# Trials of a minibinder against RegX3

The target was RegX3, an OmpR-family two-component response regulator from Flavobacterium.

Target sequence: MNTIPNLLIIENDTMTSDILSIILEREKFNLTIAKDGNEAISLVQKKPFDLILIAILIPPRSGLEVINYLSKNYPNIPIVALSNLADEEKTVEEAFQLGVSDFIAKPFNPNELLLRIKRLLKK

Starting binder sequence: QDFFSESDVELIIEKAREIGSPEAREALEEARFFFEEFEEEEDEDEKELLEELMFLVVRRLFELVRENQ

All structures and binding effects here were computed rather than measured, and could be mistaken.

## Trial 1: E29R

Provided E29R was present, the binder's hold on the target was predicted to tighten. On the binder's second helix, Glu29 had only grazed target Pro107, whereas arginine lay against target Leu85. Its long aliphatic stem may have suited that nonpolar patch, or shedding a negative charge may have helped. This variant became the working design.

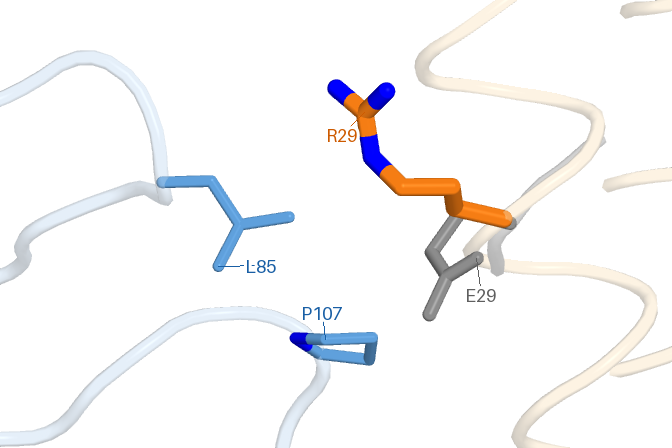
E29R near target Leu85 and Pro107, with the old side chain gray, the new one orange and target residues blue. In every panel, a dashed line is a polar contact in that particular model; a bond that most other predictions lack is treated as absent in the text.

## Trial 2: F33Y, E46A, L49E, L56M

The affinity of the variant with F33Y, E46A, L49E and L56M was estimated to be far below that of the working design. Binder Tyr33 added a hydrogen bond to target Asn109, while binder Glu37 lost its own. On the binder's third helix, Ala46 gave up the salt bridge to target Arg26; Glu49 formed one instead but lacked leucine's contact with target Pro110. Binder Met56 spread onto target Met15 and Ile22.

Trading nonpolar contact for charge may have been costly, but no replacement could be blamed individually. None was kept.

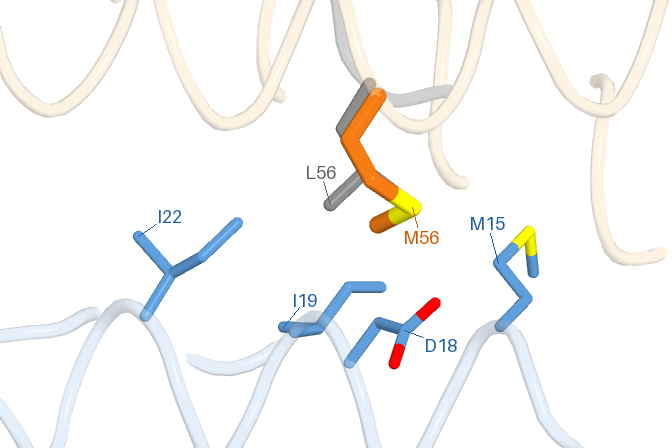
L56M beside target Met15, Asp18, Ile19 and Ile22.

## Trial 3: L49Y

L49Y was flagged as probably binding far more loosely than the working design. Binder Leu49 had touched target Arg26 and Pro110, while tyrosine lay against Arg26 and Ile22. Binder Leu50 also left target Pro110, although binder Phe33 reached it, and the hydrogen bond from binder Glu37 to target Asn109 disappeared. The larger ring seemed to unsettle the fit in these surroundings, and leucine stayed.

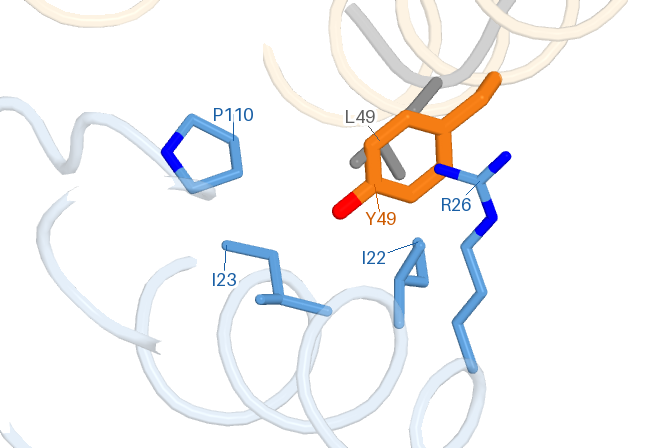
L49Y among target Ile22, Ile23, Arg26 and Pro110.

## Trial 4: F34V, L49I

F34V and L49I left the predicted hold far looser than the working design's. Binder Phe34 had reached target Ile19, but the short valine made no lasting contact. Binder Ile49 kept target Arg26 and lost Pro110. Each replacement thus removed a hydrophobic contact, a plausible cost even though binder Glu30 now touched target Ile19. Both were dropped.

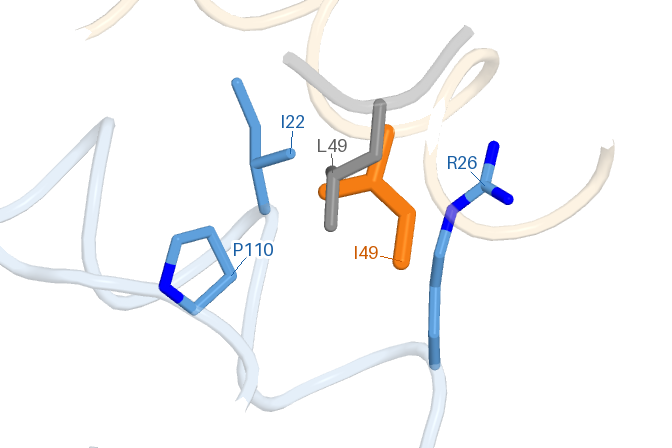
L49I near target Ile22, Arg26 and Pro110.

## Trial 5: F33A

With F33A present, the binder's hold was expected to loosen. Binder Phe33 had covered the target loop at Pro107, Phe108 and Asn109, while alanine reached only Pro107. Binder Glu30 gained a hydrogen bond to the backbone of target Phe108, but this apparently did not make up for the missing ring. The working design was unchanged.

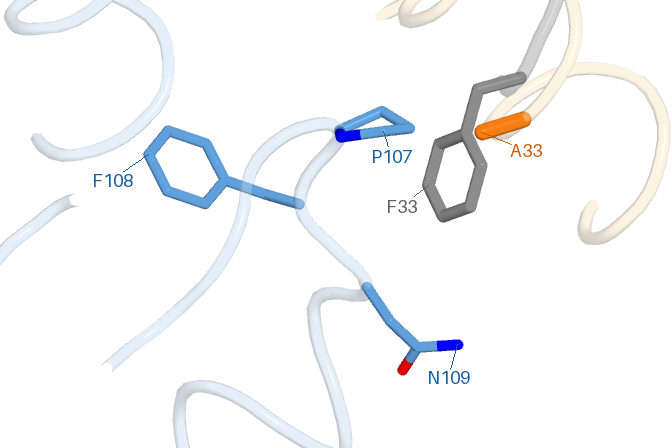
F33A facing target Pro107, Phe108 and Asn109.

## Trial 6: F33V, R60Y

The affinity of the F33V and R60Y variant was estimated to exceed the working design's. Binder Val33, like alanine before it, touched only target Pro107, and binder Glu30 again bonded to the backbone of target Phe108. On the third helix, binder Arg60 had lain against target Met15; tyrosine kept that contact, added Thr14 and hydrogen-bonded to Asp18. Elsewhere, binder Arg29 settled against target Pro107 and binder Leu49 left target Pro110.

Tyrosine offers both a broad surface and a hydroxyl, which could suit this partly polar stretch of target helix, though its effect was not isolated. Both replacements entered the working design.

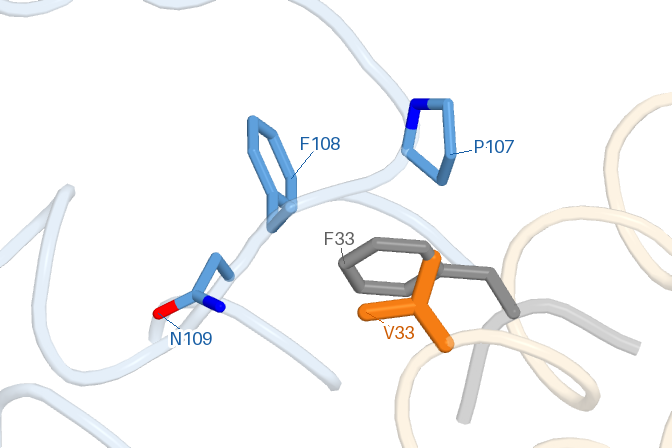
F33V facing target Pro107, Phe108 and Asn109.

## Trial 7: E42T

E42T was flagged as probably indistinguishable in affinity from the working design. Neither side chain at this binder loop position made lasting contact with the target. Binder Tyr60 lost target Thr14 and its hydrogen bond to Asp18, suggesting that those interactions were not essential. Glutamate was retained.

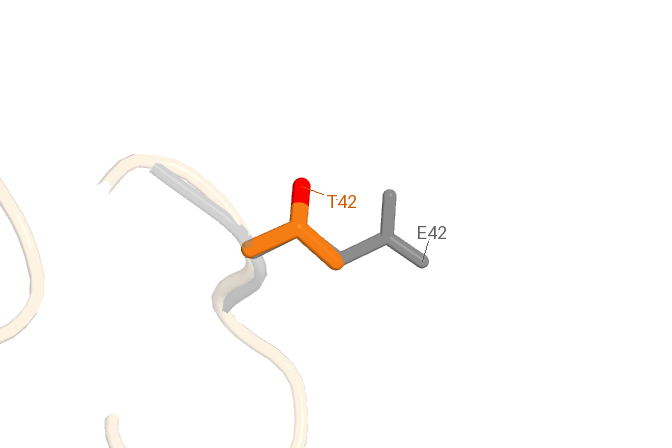
E42T, with no target residue close enough to be drawn.

## Trial 8: E10A, E30Q, E37L, L49Y

E10A, E30Q, E37L and L49Y left the modelled hold tighter than the working design's. Binder position 10, on the first helix, stayed clear of the target. Binder Gln30 preserved glutamate's contacts with target Ile19, Pro107 and Phe108, including the backbone hydrogen bond. Binder Leu37 gave up a hydrogen bond to target Asn109 and only brushed that residue and Pro110. Binder Tyr49 added target Ile22 while keeping Arg26.

Removing negative charge near a largely nonpolar surface may have helped, since burying a carboxylate is costly. L49Y had fared badly alone, but by now leucine had no Pro110 contact to lose, which may explain why tyrosine was tolerated. The gain belonged to the group, and all four were carried forward.

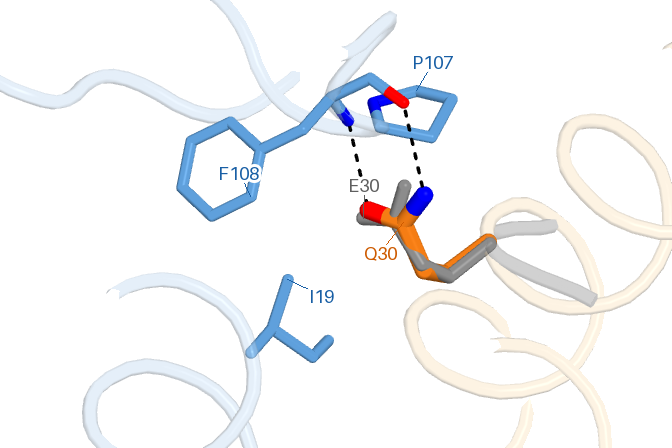
E30Q beside target Ile19, Pro107 and Phe108.

## Trial 9: E26K

With E26K in place, the binder's hold was predicted to stay about the same. Binder Glu26 had formed a salt bridge with target Lys106 while sitting near the like-charged Asp13. Lysine paired with Asp13 instead and touched target Met15. With both charges on offer, the reversal seemed merely to exchange partners, and it was not adopted.

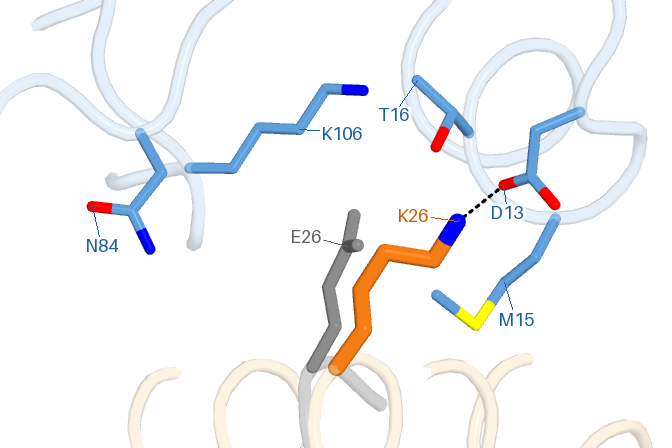
E26K among target Asp13, Met15, Thr16, Asn84 and Lys106.

## Trial 10: E46G, L56F

The E46G and L56F variant's affinity was estimated to be lower than the working design's. Binder Gly46 lost the salt bridge to target Arg26, and glycine also tends to destabilize helices. Binder Phe56 added target Met15 to leucine's contacts with Asp18, Ile19 and Ile22, but binder Tyr49 and Glu52 both lost target Ile22. Either the missing charge or crowding by the ring could have been responsible. Neither replacement was kept.

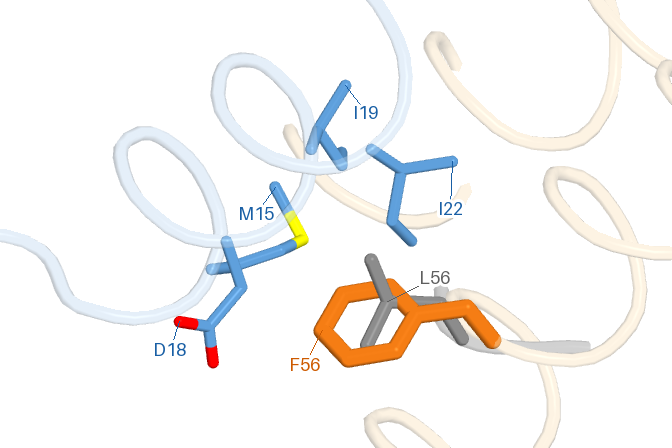
L56F against target Met15, Asp18, Ile19 and Ile22.

## Trial 11: R29V, D45S

R29V with D45S was flagged as probably matching the working design in affinity. Binder Val29 kept arginine's contact with target Pro107 and added Leu85, while binder Ser45 lost aspartate's faint touch on target Arg26. Position 29 therefore appeared not to need a positive charge. The working design stood.

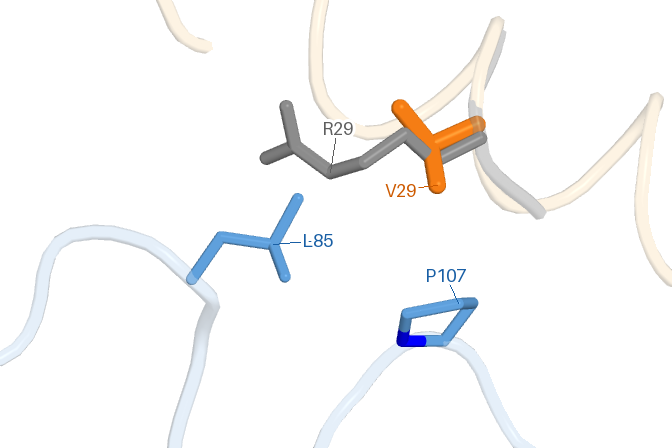
R29V near target Leu85 and Pro107.

## Trial 12: A27G, V33A

A27G and V33A left the predicted hold about as it was. Binder Gly27 only skimmed target Met15, where alanine had rested, and binder Ala33 touched target Pro107 just as valine had. Unlike F33A, this shortening sacrificed no contact with the target loop, perhaps explaining its mildness. Neither replacement was carried forward.

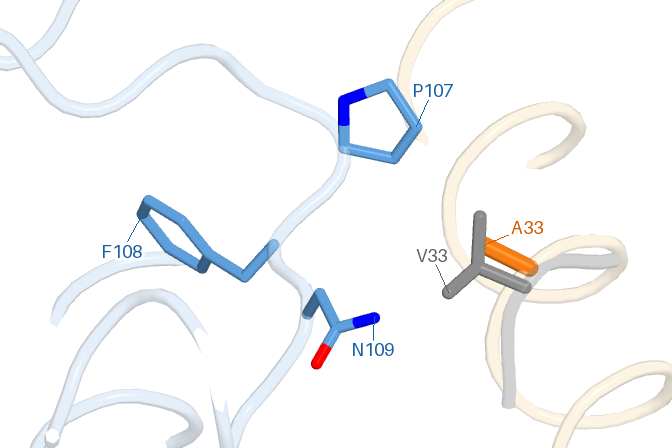
V33A facing target Pro107, Phe108 and Asn109.

## Trial 13: E42D, E44D, Y49L, L56A

Provided E42D, E44D, Y49L and L56A came together, the binder's hold was expected to remain similar. Binder positions 42 and 44 stayed away from the target. Binder Leu49 kept target Arg26 but lost Ile22, and binder Ala56 retained only a light touch on target Ile22. Meanwhile, binder Leu53 gained target Ile19 and binder Val57 gained target Met15, possibly compensating for the smaller side chains. The set was not adopted.

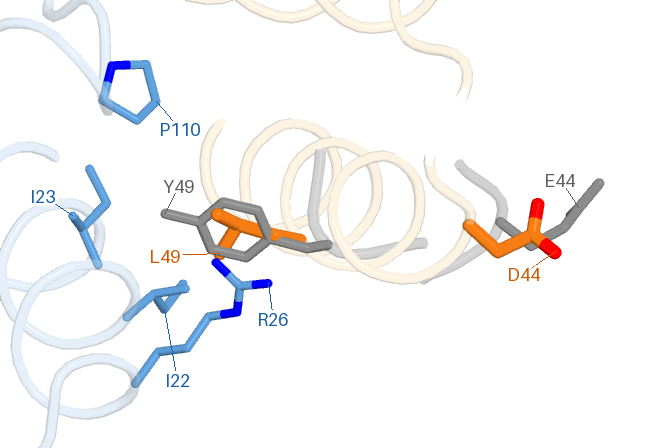
Y49L and E44D, shown with target Ile22, Ile23, Arg26 and Pro110.

## Trial 14: Y49F, L53I

The affinity of the Y49F and L53I variant was estimated to fall below the working design's. Binder Phe49 added target Ile23, while binder Ile53 exchanged that residue for Ile19. Binder Gln30 lost target Ile19, and binder Glu52 lost target Ile22. Isoleucine branches closer to the backbone than leucine and may have fitted less well, though the missing tyrosine hydroxyl could also have mattered. Both replacements were discarded.

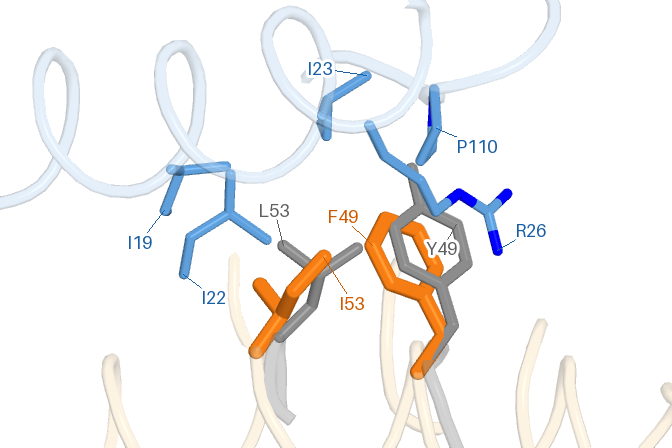
Y49F and L53I among target Ile19, Ile22, Ile23, Arg26 and Pro110.

## Trial 15: F34M, L56F

F34M with L56F was flagged as probably binding much more loosely than the working design. Binder Phe34 had spanned target Ile19 and Pro110, but methionine reached only Pro110. Binder Phe56 again added target Met15 while binder Tyr49 and Glu52 lost target Ile22. As with F34V, a large predicted drop accompanied the loss of position 34's contact with Ile19, suggesting that the ring mattered, although neither trial tested it alone. The pair was rejected.

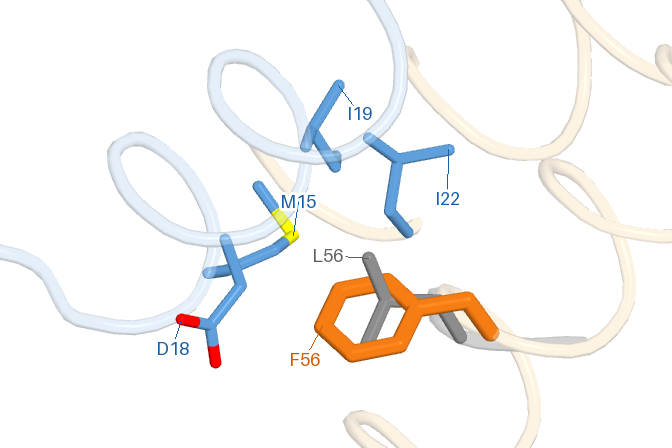
L56F beside target Met15, Asp18, Ile19 and Ile22.

## Trial 16: R29Q

R29Q left the computed hold essentially level with the working design's. Binder Gln29 only grazed target Pro107, much as the original glutamate had. Together with the valine result, this suggested that E29R had helped more by removing an acid than by adding a particular contact. Arginine stayed.

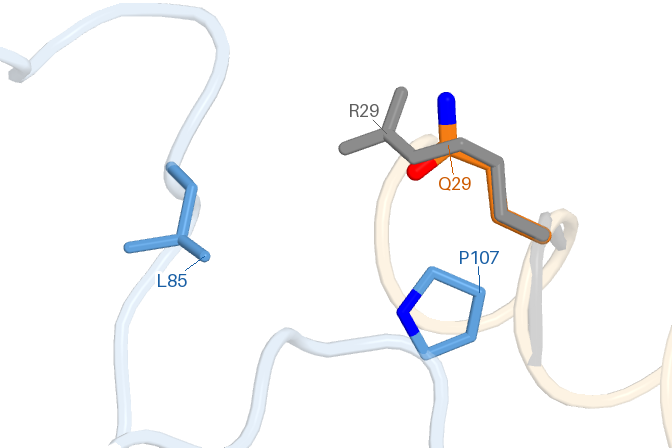
R29Q near target Leu85 and Pro107.

## Trial 17: R29F, L37M, E52D, L56F

With R29F, L37M, E52D and L56F present, the binder's hold was predicted to loosen. Binder Phe29 added target Leu85, and binder Met37 sat more fully against target Asn109 and Pro110. However, the shorter binder Asp52 no longer reached target Ile22. Binder Phe56 once more gained target Met15 as binder Tyr49 lost target Ile22, a recurring pattern consistent with crowding. None of these replacements was kept.

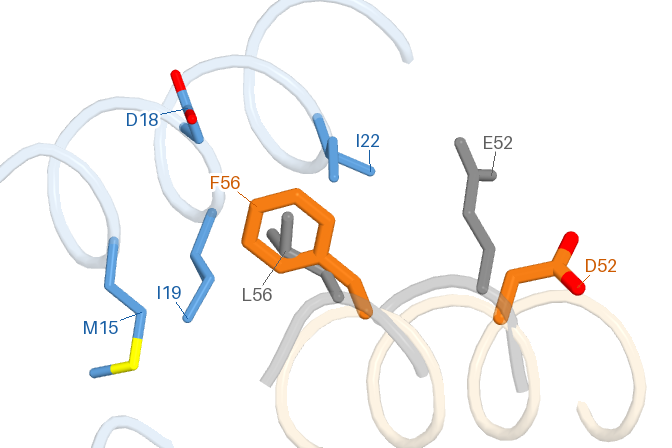
L56F and E52D beside target Met15, Asp18, Ile19 and Ile22.

## The resulting design

The best design came from trial 8 and carried E10A, E29R, E30Q, F33V, E37L, L49Y and R60Y. It was predicted to bind far better than the starting binder, with a confidently modelled interface.

Final binder sequence: QDFFSESDVALIIEKAREIGSPEAREALRQARVFFELFEEEEDEDEKEYLEELMFLVVRYLFELVRENQ

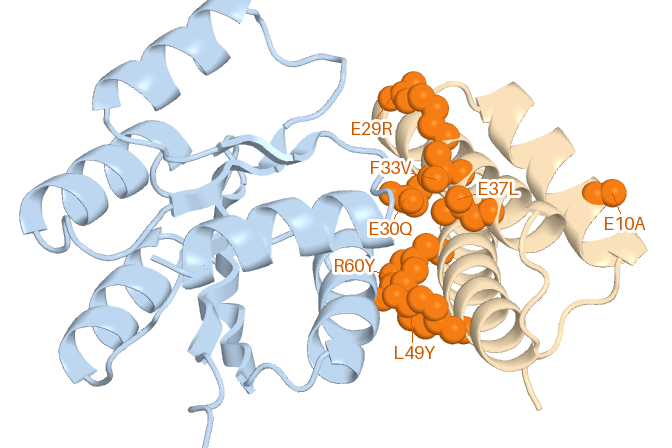
The whole final complex, with the target pale blue, the binder pale orange and side chains that differ from the start as orange spheres.

## What the predictions favored

The predictions favored hydrophobic coverage of target Met15, Ile19, Ile22 and Ile23, and of the Pro107 to Pro110 stretch, by the binder's second and third helices. The core of that coverage was binder Phe34 against target Ile19 and Pro110, with binder Leu53, Leu56 and Val57 along the target helix. Binder Tyr60 against target Met15 and Gln30 bonded to target Phe108's backbone each arrived in a successful combination, as did Leu37.

At the edges, the predictions favored keeping binder Glu46 opposite target Arg26 and a non-acidic residue at binder position 29, while position 26 accepted either charge. Binder positions 33 and 49 depended on context: valine or alanine served at 33 once Tyr60 was present, and tyrosine or leucine served at 49 in the later designs.

The replacements to avoid were those that removed the ring at binder position 34, removed the acid at 46, or enlarged 56, although each appeared only alongside other changes. An added contact often came at a neighbor's expense and did not by itself signal tighter predicted binding.